The target was a peptidoglycan binding-like domain-containing protein from Streptomyces.

Target sequence: MNTYKRFRRTAMATVLAGGAVLGGFTATGAAHASEDTGVVDGSGNTHDDWGDEGTLKKGDEGSTVALWQTVLMADGAYWKDSEGTLQQFTEDDISGEYDSRTASATKYWQMGKGLDQTGKANPDCFSYADDNLGTVNKKGKIVYEGAVDDVTFKRKTVAGYDEQVYYVDYDDSYVPATY

Starting minibinder sequence: QLSKAQEEKLESLMQILDELLKILKKAIKALKEAEDDDDEEEIEKLEIIIEIIRIMIKKVFEEIIKIQ

Computed backbone of the complex, before any changes:
């Protein structure tokens, strides 16, 4: 059962160890938004998996940046170079570094979707994009059905995480999408 | 702030963009199938068609940018 969102785990060490207090301990938290998990994660229906993701912006680095850049490529995003020329975001632009190219491509991606053109991959961007995720197959593969191309992610159970962790193909291997 | 006429033109351009992207995706899928079949004649035709579609999309996108 993976239908609820991962919540902030400030109480990972709240499991009572050694104390034999029978009955009465309840580690109850309503599921909360899990922006602070350090990973892109989700459970159950994929179309709401990315709704609580953090914001990516110029200067950020990591495999979650590569995940977002993969979305930009699959959706055929344009970016504007220093000469003012529109360029298509391609696989060669998936660097894991949220550079000015990525910010420009995000801005024009937002424009083409009718979203606020901030150039930052904010929760609204991720919530819009996750509607294009297909179902997770038996091997943990999930297809992002982009506007111009399909790309594959993985969503897998990982020890220590309440929800499944997304993996992105980055540097010739699937790695956890980390912030 | 956009005028009412500019908002209507923008909405129309967004609809055209959406349709062109759908056409492009179908053409890219057809190209991949032709490549899997080693159909050199179909590959060449689809590459030309895709380039034409990309030019049309870029022009529509440039018009959207002018309004914004």
């Amino acid at each position: 059962m993976n239908t609820y969102k991962r919540f902030r785990r400030t109480a990972m060490a709240t499991v009572l160890a050694g104390g034999a207090v029978l009955g009465g301990f309840t580690a109850t938290g309503a599921a909360h938004a899990s922006e602070d998990t350090g990973v892109v994660d989700g459970s159950g229906n994929t179309h709401d998996d990315w709704g609580d993701e953090g914001t990516l912006k110029k200067g950020d680095e990591g495999s979650t940046v590569a995940l977002w850049q993969t979305v930009l490529m699959a959706d055929g995003a344009y970016w504007k170079d220093s000469e003012g020329t529109l360029q298509q975001f391609t696989e060669d632009d998936i660097s894991g570094e949220y550079d000015s190219r990525t910010a420009s491509a995000t801005k024009y991606w937002q424009m083409g979707k009718g979203l606020d053109q901030t150039g930052k991959a904010n929760p609204d961007c991720f919530s819009y994009a996750d509607d294009n995720l297909g179902t997770v197959n038996k091997k943990g593969k999930i297809v992002y059905e982009g506007a111009v191309d399909d790309v594959t992610f993985k969503r897998k159970t990982v020890a220590g995480y309440d929800e499944q962790v997304y993996y992105v193909d980055y540097d010739d291997s699937y790695v956890p999408a980390t912030y | 702030q956009l005028s009412k006429a500019q908002e209507e033109k923008l909405e129309s351009l967004m609809q055209i963009l959406d349709e062109l992207l759908k056409i492009l995706k179908k053409a890219i899928k057809a190209l991949k199938e032709a490549e899997d079949d080693d159909d050199e004649e179909e590959i060449e035709k689809l590459e030309i068609i895709i380039e034409i579609i990309r030019i049309m999309i870029k022009k529509v996108f440039e018009e959207i940018i002018k309004i914004q």

All structures and binding outcomes described here were computed, and none was tested by experiment.

## Round 1: K25A and F61K

In the starting design, which served as the first template, Lys25 formed a salt bridge with target Asp150, hydrogen-bonded to the Gly146 backbone and lay against Ala147 and Val148. Binder Phe61 rested on target Tyr78, Tyr108 and Met111. K25A and F61K were evaluated together, and the predicted effect on binding was strongly unfavorable. No reliable pose emerged. Losing a salt bridge and placing a charge against a hydrophobic patch could each have contributed.

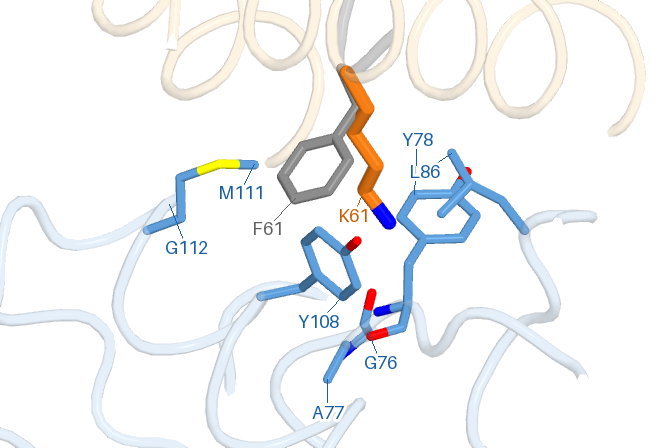
F61K (old side chain gray, new orange, target blue), overlaid on the template's pose near target Tyr78, Tyr108 and Met111. The close-ups each come from a single predicted structure, whose polar contacts are dashed; a bond that most other predictions lack is treated as absent in the text.

## Round 2: I64T

Binder Ile64, on the second helix, touched target Met111. The computed outcome of I64T was a less stable complex, without a dependable pose. Threonine is smaller and more polar, and probably covered the methionine less well.

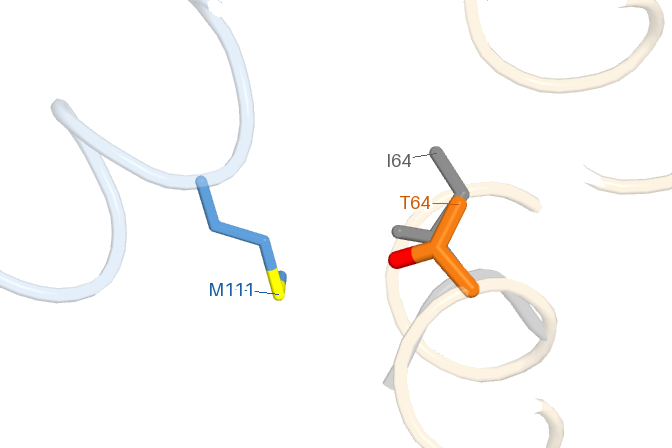
I64T, overlaid on the template's pose beside target Met111.

## Round 3: M14N and I65N

Binder Met14 lay against target Gly112, and binder Ile65 against target Leu86, Tyr108 and Met111. Relative to the template, M14N with I65N was predicted to be far worse. The binder could not be placed with confidence. Short, polar asparagines plausibly made poor substitutes at these nonpolar contacts, though their effects could not be separated.

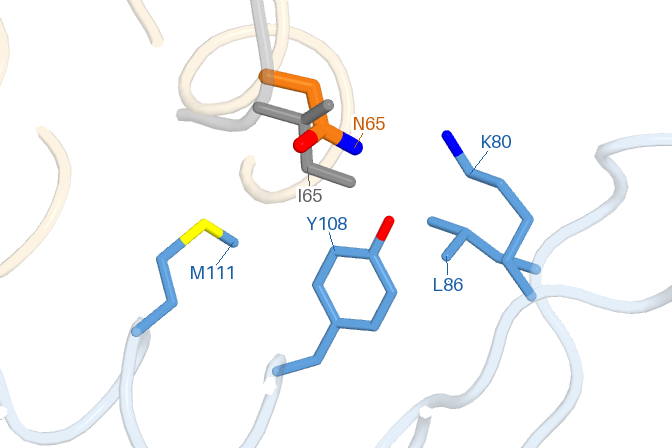
I65N, overlaid on the template's pose near target Leu86, Tyr108 and Met111.

## Round 4: K32S

Lys32, on the binder's first helix, formed a salt bridge with target Asp149. With K32S installed, the design was expected to be an inferior binder. Its pose was uncertain, but serine has neither the charge nor the reach of lysine, which suggested that the ion pair mattered.

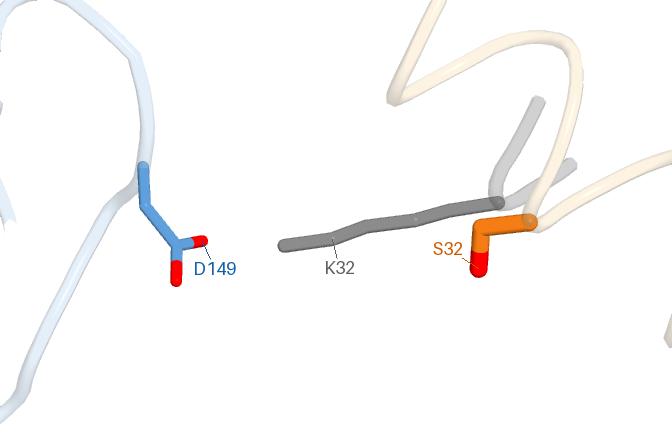
K32S beside target Asp149.

## Round 5: R54T and F61N

Binder Arg54 hydrogen-bonded to target Gln88, while binder Phe61 covered the patch around target Tyr78. When R54T and F61N were assessed, the computed call was roughly neutral, and the template was kept. Thr54 made no persistent contact, and Asn61 hydrogen-bonded to target Tyr78. The binder adopted a different pose, so the tie did not show that the old side chains were dispensable in the original one.

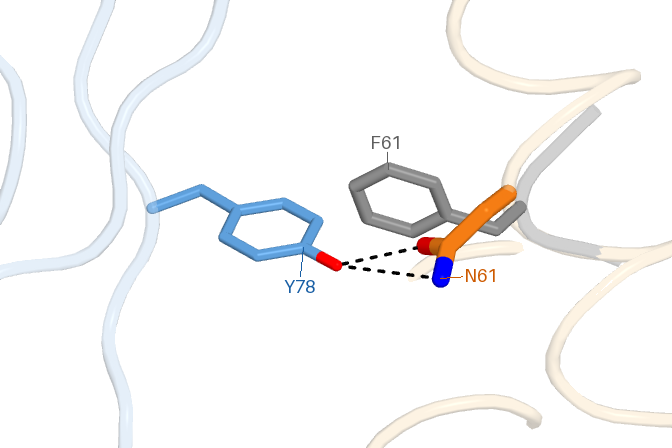
F61N beside target Tyr78, with the old binder overlaid on the new pose.

## Round 6: K25Y

This swap changed only Lys25, the binder residue spanning target Gly146 to Asp150. The modelled outcome of K25Y was a greatly destabilized complex, with no trustworthy pose. Tyrosine can donate a hydrogen bond but lacks the positive charge and slender, flexible chain that apparently suited this acidic stretch.

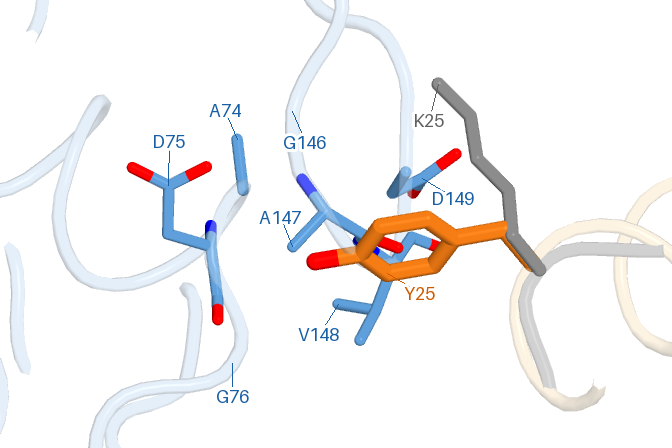
K25Y, overlaid on the template's pose near target Asp75 and Gly146 to Asp149.

## Round 7: I28V and E62P

Binder Ile28 only grazed target Val148, as binder Glu62 did target Leu86. Compared with the template, I28V with E62P was predicted to be about equivalent, and it was not adopted. Neither new residue held a lasting contact, and the pose changed. Proline tends to disturb helices, but the contacts did not explain the tie.

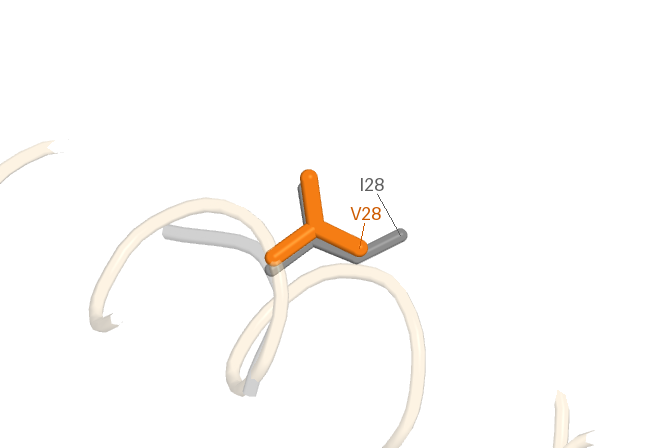
I28V, with the old binder overlaid on the new pose and no target residue close enough to draw.

## Round 8: K25E and I28M

Binder Lys25 paired with target Asp150, and Ile28, a helical turn away, brushed target Val148. With K25E and I28M in place, the design was expected to bind far more poorly. No convincing pose was found. Glutamate would probably be repelled by target Asp149 and Asp150, although the methionine's share remained unknown.

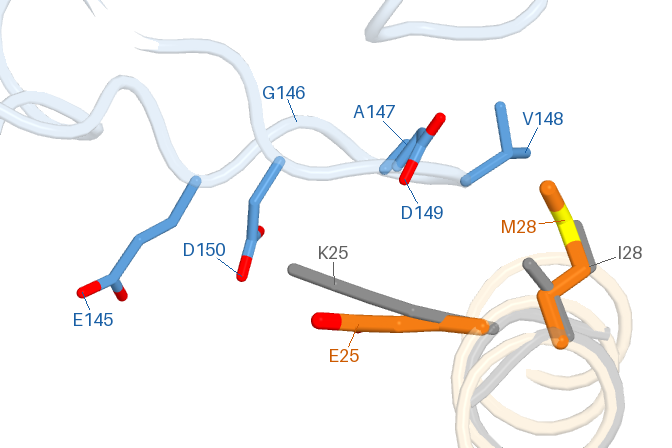
K25E and I28M, overlaid on the template's pose near target Glu145 to Asp150.

## Round 9: M14R and K29R

Binder Met14 touched target Gly112, whereas binder Lys29 had no regular partner. M14R and K29R were evaluated jointly, and the prediction for binding was favorable, making this variant the template. Arg14 hydrogen-bonded to the backbone of target Met111 and lay against Gly114, while Arg29 formed a salt bridge with target Asp150. Arginine's reach and multiple hydrogen-bond donors likely helped, but neither swap could be credited alone.

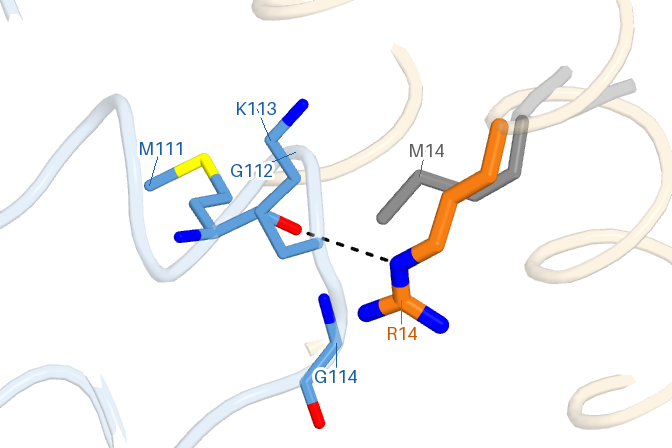
M14R beside target Met111, Gly112, Lys113 and Gly114.

## Round 10: L24T and K25I

Binder Leu24 rested on target Val148, and binder Lys25 now touched target Asp149 in addition to its earlier partners. L24T with K25I was predicted to destabilize the complex severely, and no pose was well defined. Isoleucine could supply neither of lysine's polar interactions, and threonine may have offered the valine less nonpolar surface.

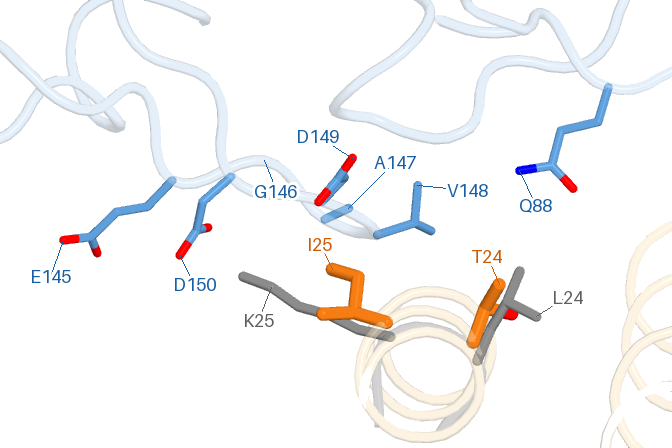
K25I and L24T, overlaid on the template's pose near target Glu145 to Asp150.

## Round 11: K25Y and I65A

Binder Lys25 engaged target Gly146 to Asp150, and binder Ile65 contacted target Tyr108 and Met111. Against the template, K25Y with I65A came out far worse in the prediction. The binder's placement was again unresolved. Since K25Y alone had been very damaging in the earlier template, any cost of the smaller alanine could not be judged.

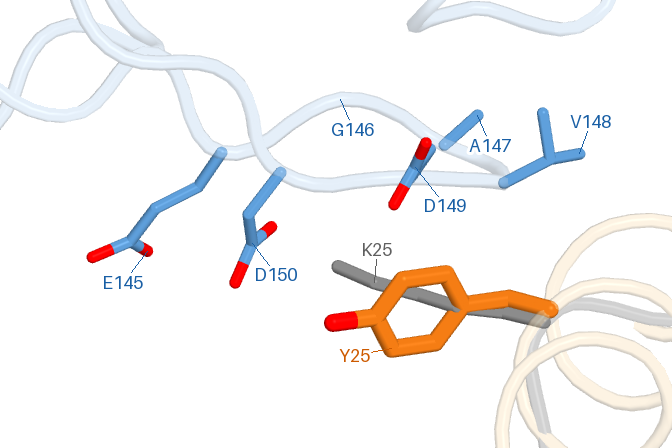
K25Y, overlaid on the template's pose near target Glu145 to Asp150.

## Round 12: R14E

Binder Arg14 hydrogen-bonded to the backbone of target Met111 and touched Gly114. With R14E installed, the design was modelled as an inferior binder. Glu14 found no stable partner and the pose shifted, separating binder Leu21 and Lys25 from target Ala147, and binder Ile64 from target Met111. Glutamate cannot donate a hydrogen bond to a backbone carbonyl, and it may also have loosened the nonpolar contact that methionine and arginine both made here.

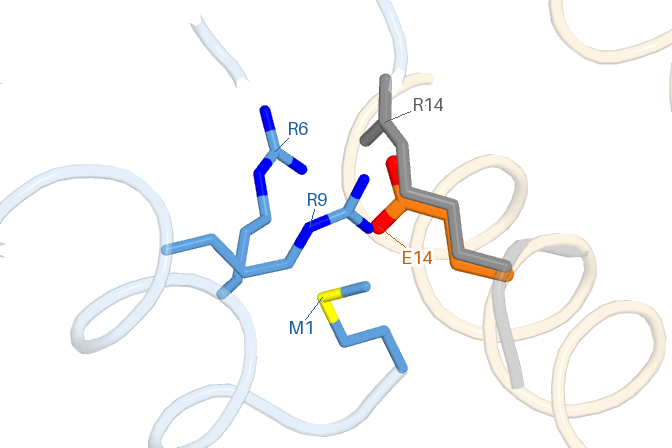
R14E near target Met1, Arg6 and Arg9, with the old binder overlaid on the new pose.

## Round 13: K58V

Binder Lys58 lay across target Tyr78 and Leu86 and hydrogen-bonded to the latter's backbone. K58V was evaluated for its effect on binding, and the computed call was strongly favorable. It was carried into the template. Val58 retained both packing contacts without the hydrogen bond. A compact, nonpolar side chain probably suited this surface better than a flexible one whose charge was costly to shield from water.

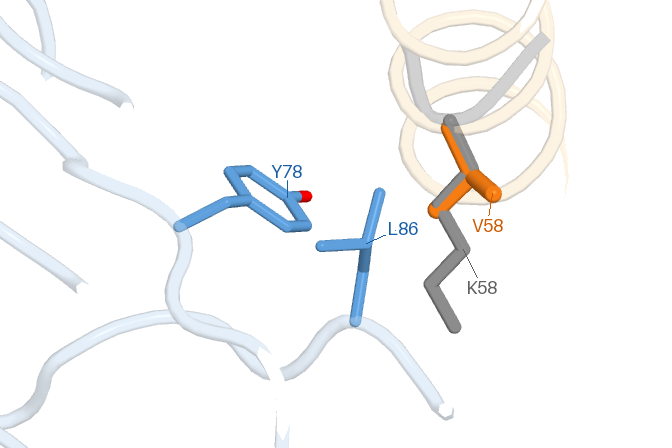
K58V beside target Tyr78 and Leu86.

## Round 14: L17F and K32E

Binder Leu17 sat against target Gly112, and binder Lys32 paired with target Asp149. The predicted outcome of L17F with K32E was a less stable complex. Phe17 only skimmed target Tyr78, and Glu32 had no consistent contact. Binder Leu21 and Leu24 left target Val148, and binder Lys25 left target Ala147, although binder Ile65 and Gln68 gained target Leu86 and Met111, respectively. Charge repulsion was a plausible cause, consistent with K32S, but the bulkier ring may also have contributed.

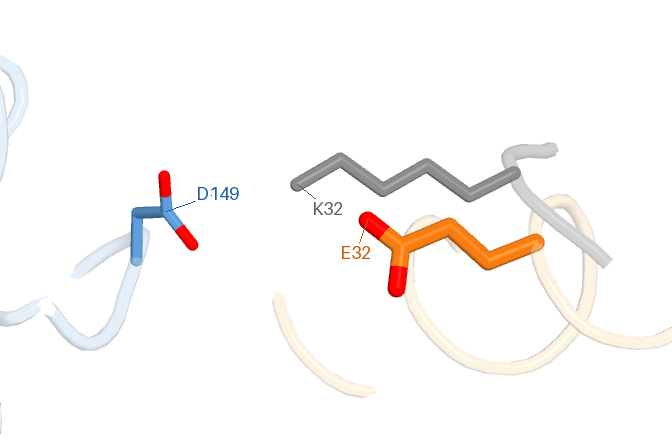
K32E beside target Asp149.

## Round 15: L21Q and I64M

Binder Leu21 contacted target Ala147 and Val148, and binder Ile64 contacted target Met111. Relative to the template, L21Q with I64M was predicted to be better, and both swaps were retained. Gln21 preserved the packing and added a hydrogen bond to the backbone of target Asp75. Met64 stayed on target Met111, and binder Arg54 gained packing against target Gln88. The added bond may have helped, as may methionine's flexibility, but neither swap was tried alone.

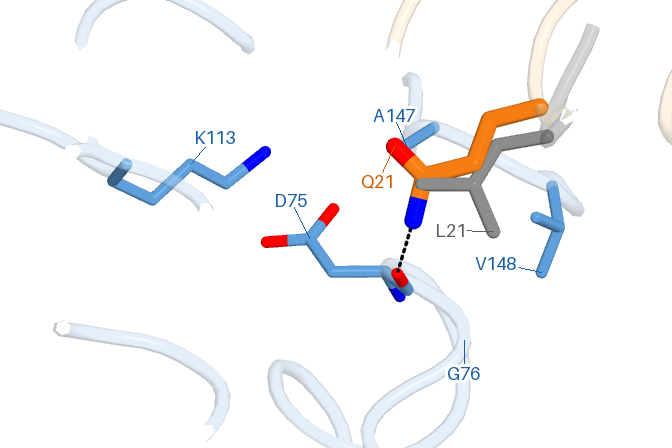
L21Q near target Asp75, Ala147 and Val148.

## Round 16: L17H and Q68T

Binder Leu17 touched target Gly112, and the binder's terminal Gln68 hydrogen-bonded to target Gln117. With L17H and Q68T installed, the design was expected to be a greatly inferior binder. His17 made no sustained contact, and Thr68 scarcely reached target Met111 and Gln117. Binder Phe61 gained target Leu86, while binder Arg54 lost its packing on target Gln88. Histidine may have fitted the glycine poorly, and threonine was probably too short to keep the hydrogen bond.

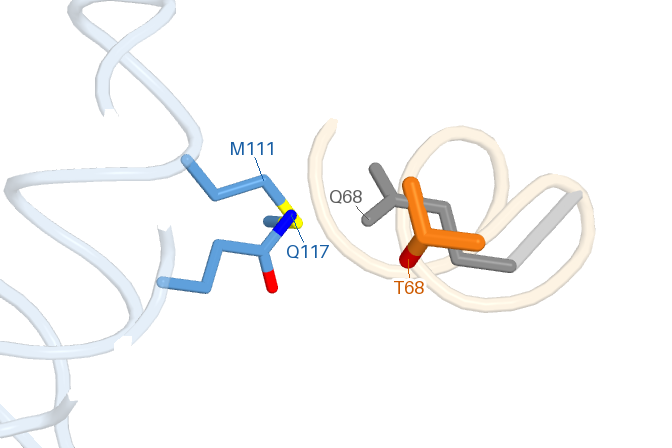
Q68T near target Met111 and Gln117.

## The final design and the target's preferences

The best design came from round 15 and carried M14R, L21Q, K29R, K58V and I64M. It was predicted to bind far better than the starting design, through a confidently modelled interface.

Final sequence: QLSKAQEEKLESLRQILDELQKILKKAIRALKEAEDDDDEEEIEKLEIIIEIIRIMIVKVFEEMIKIQ

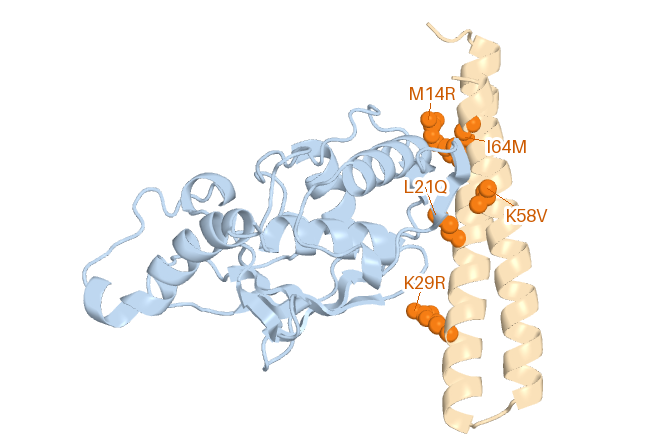
The final complex, with the target pale blue, the binder pale orange and side chains differing from the start as orange spheres.

On the binder's first helix, the predictions favored long, positive side chains facing target Asp149 and Asp150: Lys25 above all, with Lys32 and Arg29. Binder Leu24 and Ile28 covered target Val148. Binder Arg14 and Gln21 combined packing with hydrogen bonds to the target backbone, and binder Leu17 fitted against target Gly112.

On the second helix, the predictions favored nonpolar side chains over target Tyr78, Leu86, Tyr108 and Met111. These were Ile57, Val58, Phe61, Met64 and Ile65, with the clearest evidence for valine over lysine at 58. Binder Arg54 and Gln68 flanked them with hydrogen bonds to target Gln88 and Gln117.

The predictions argued against replacing binder Lys25, removing the positive charge at 32, or placing glutamate at 14 or threonine at 64. Rings at 17 and smaller residues at 24, 65 and 68 were also disfavored, though only in paired swaps.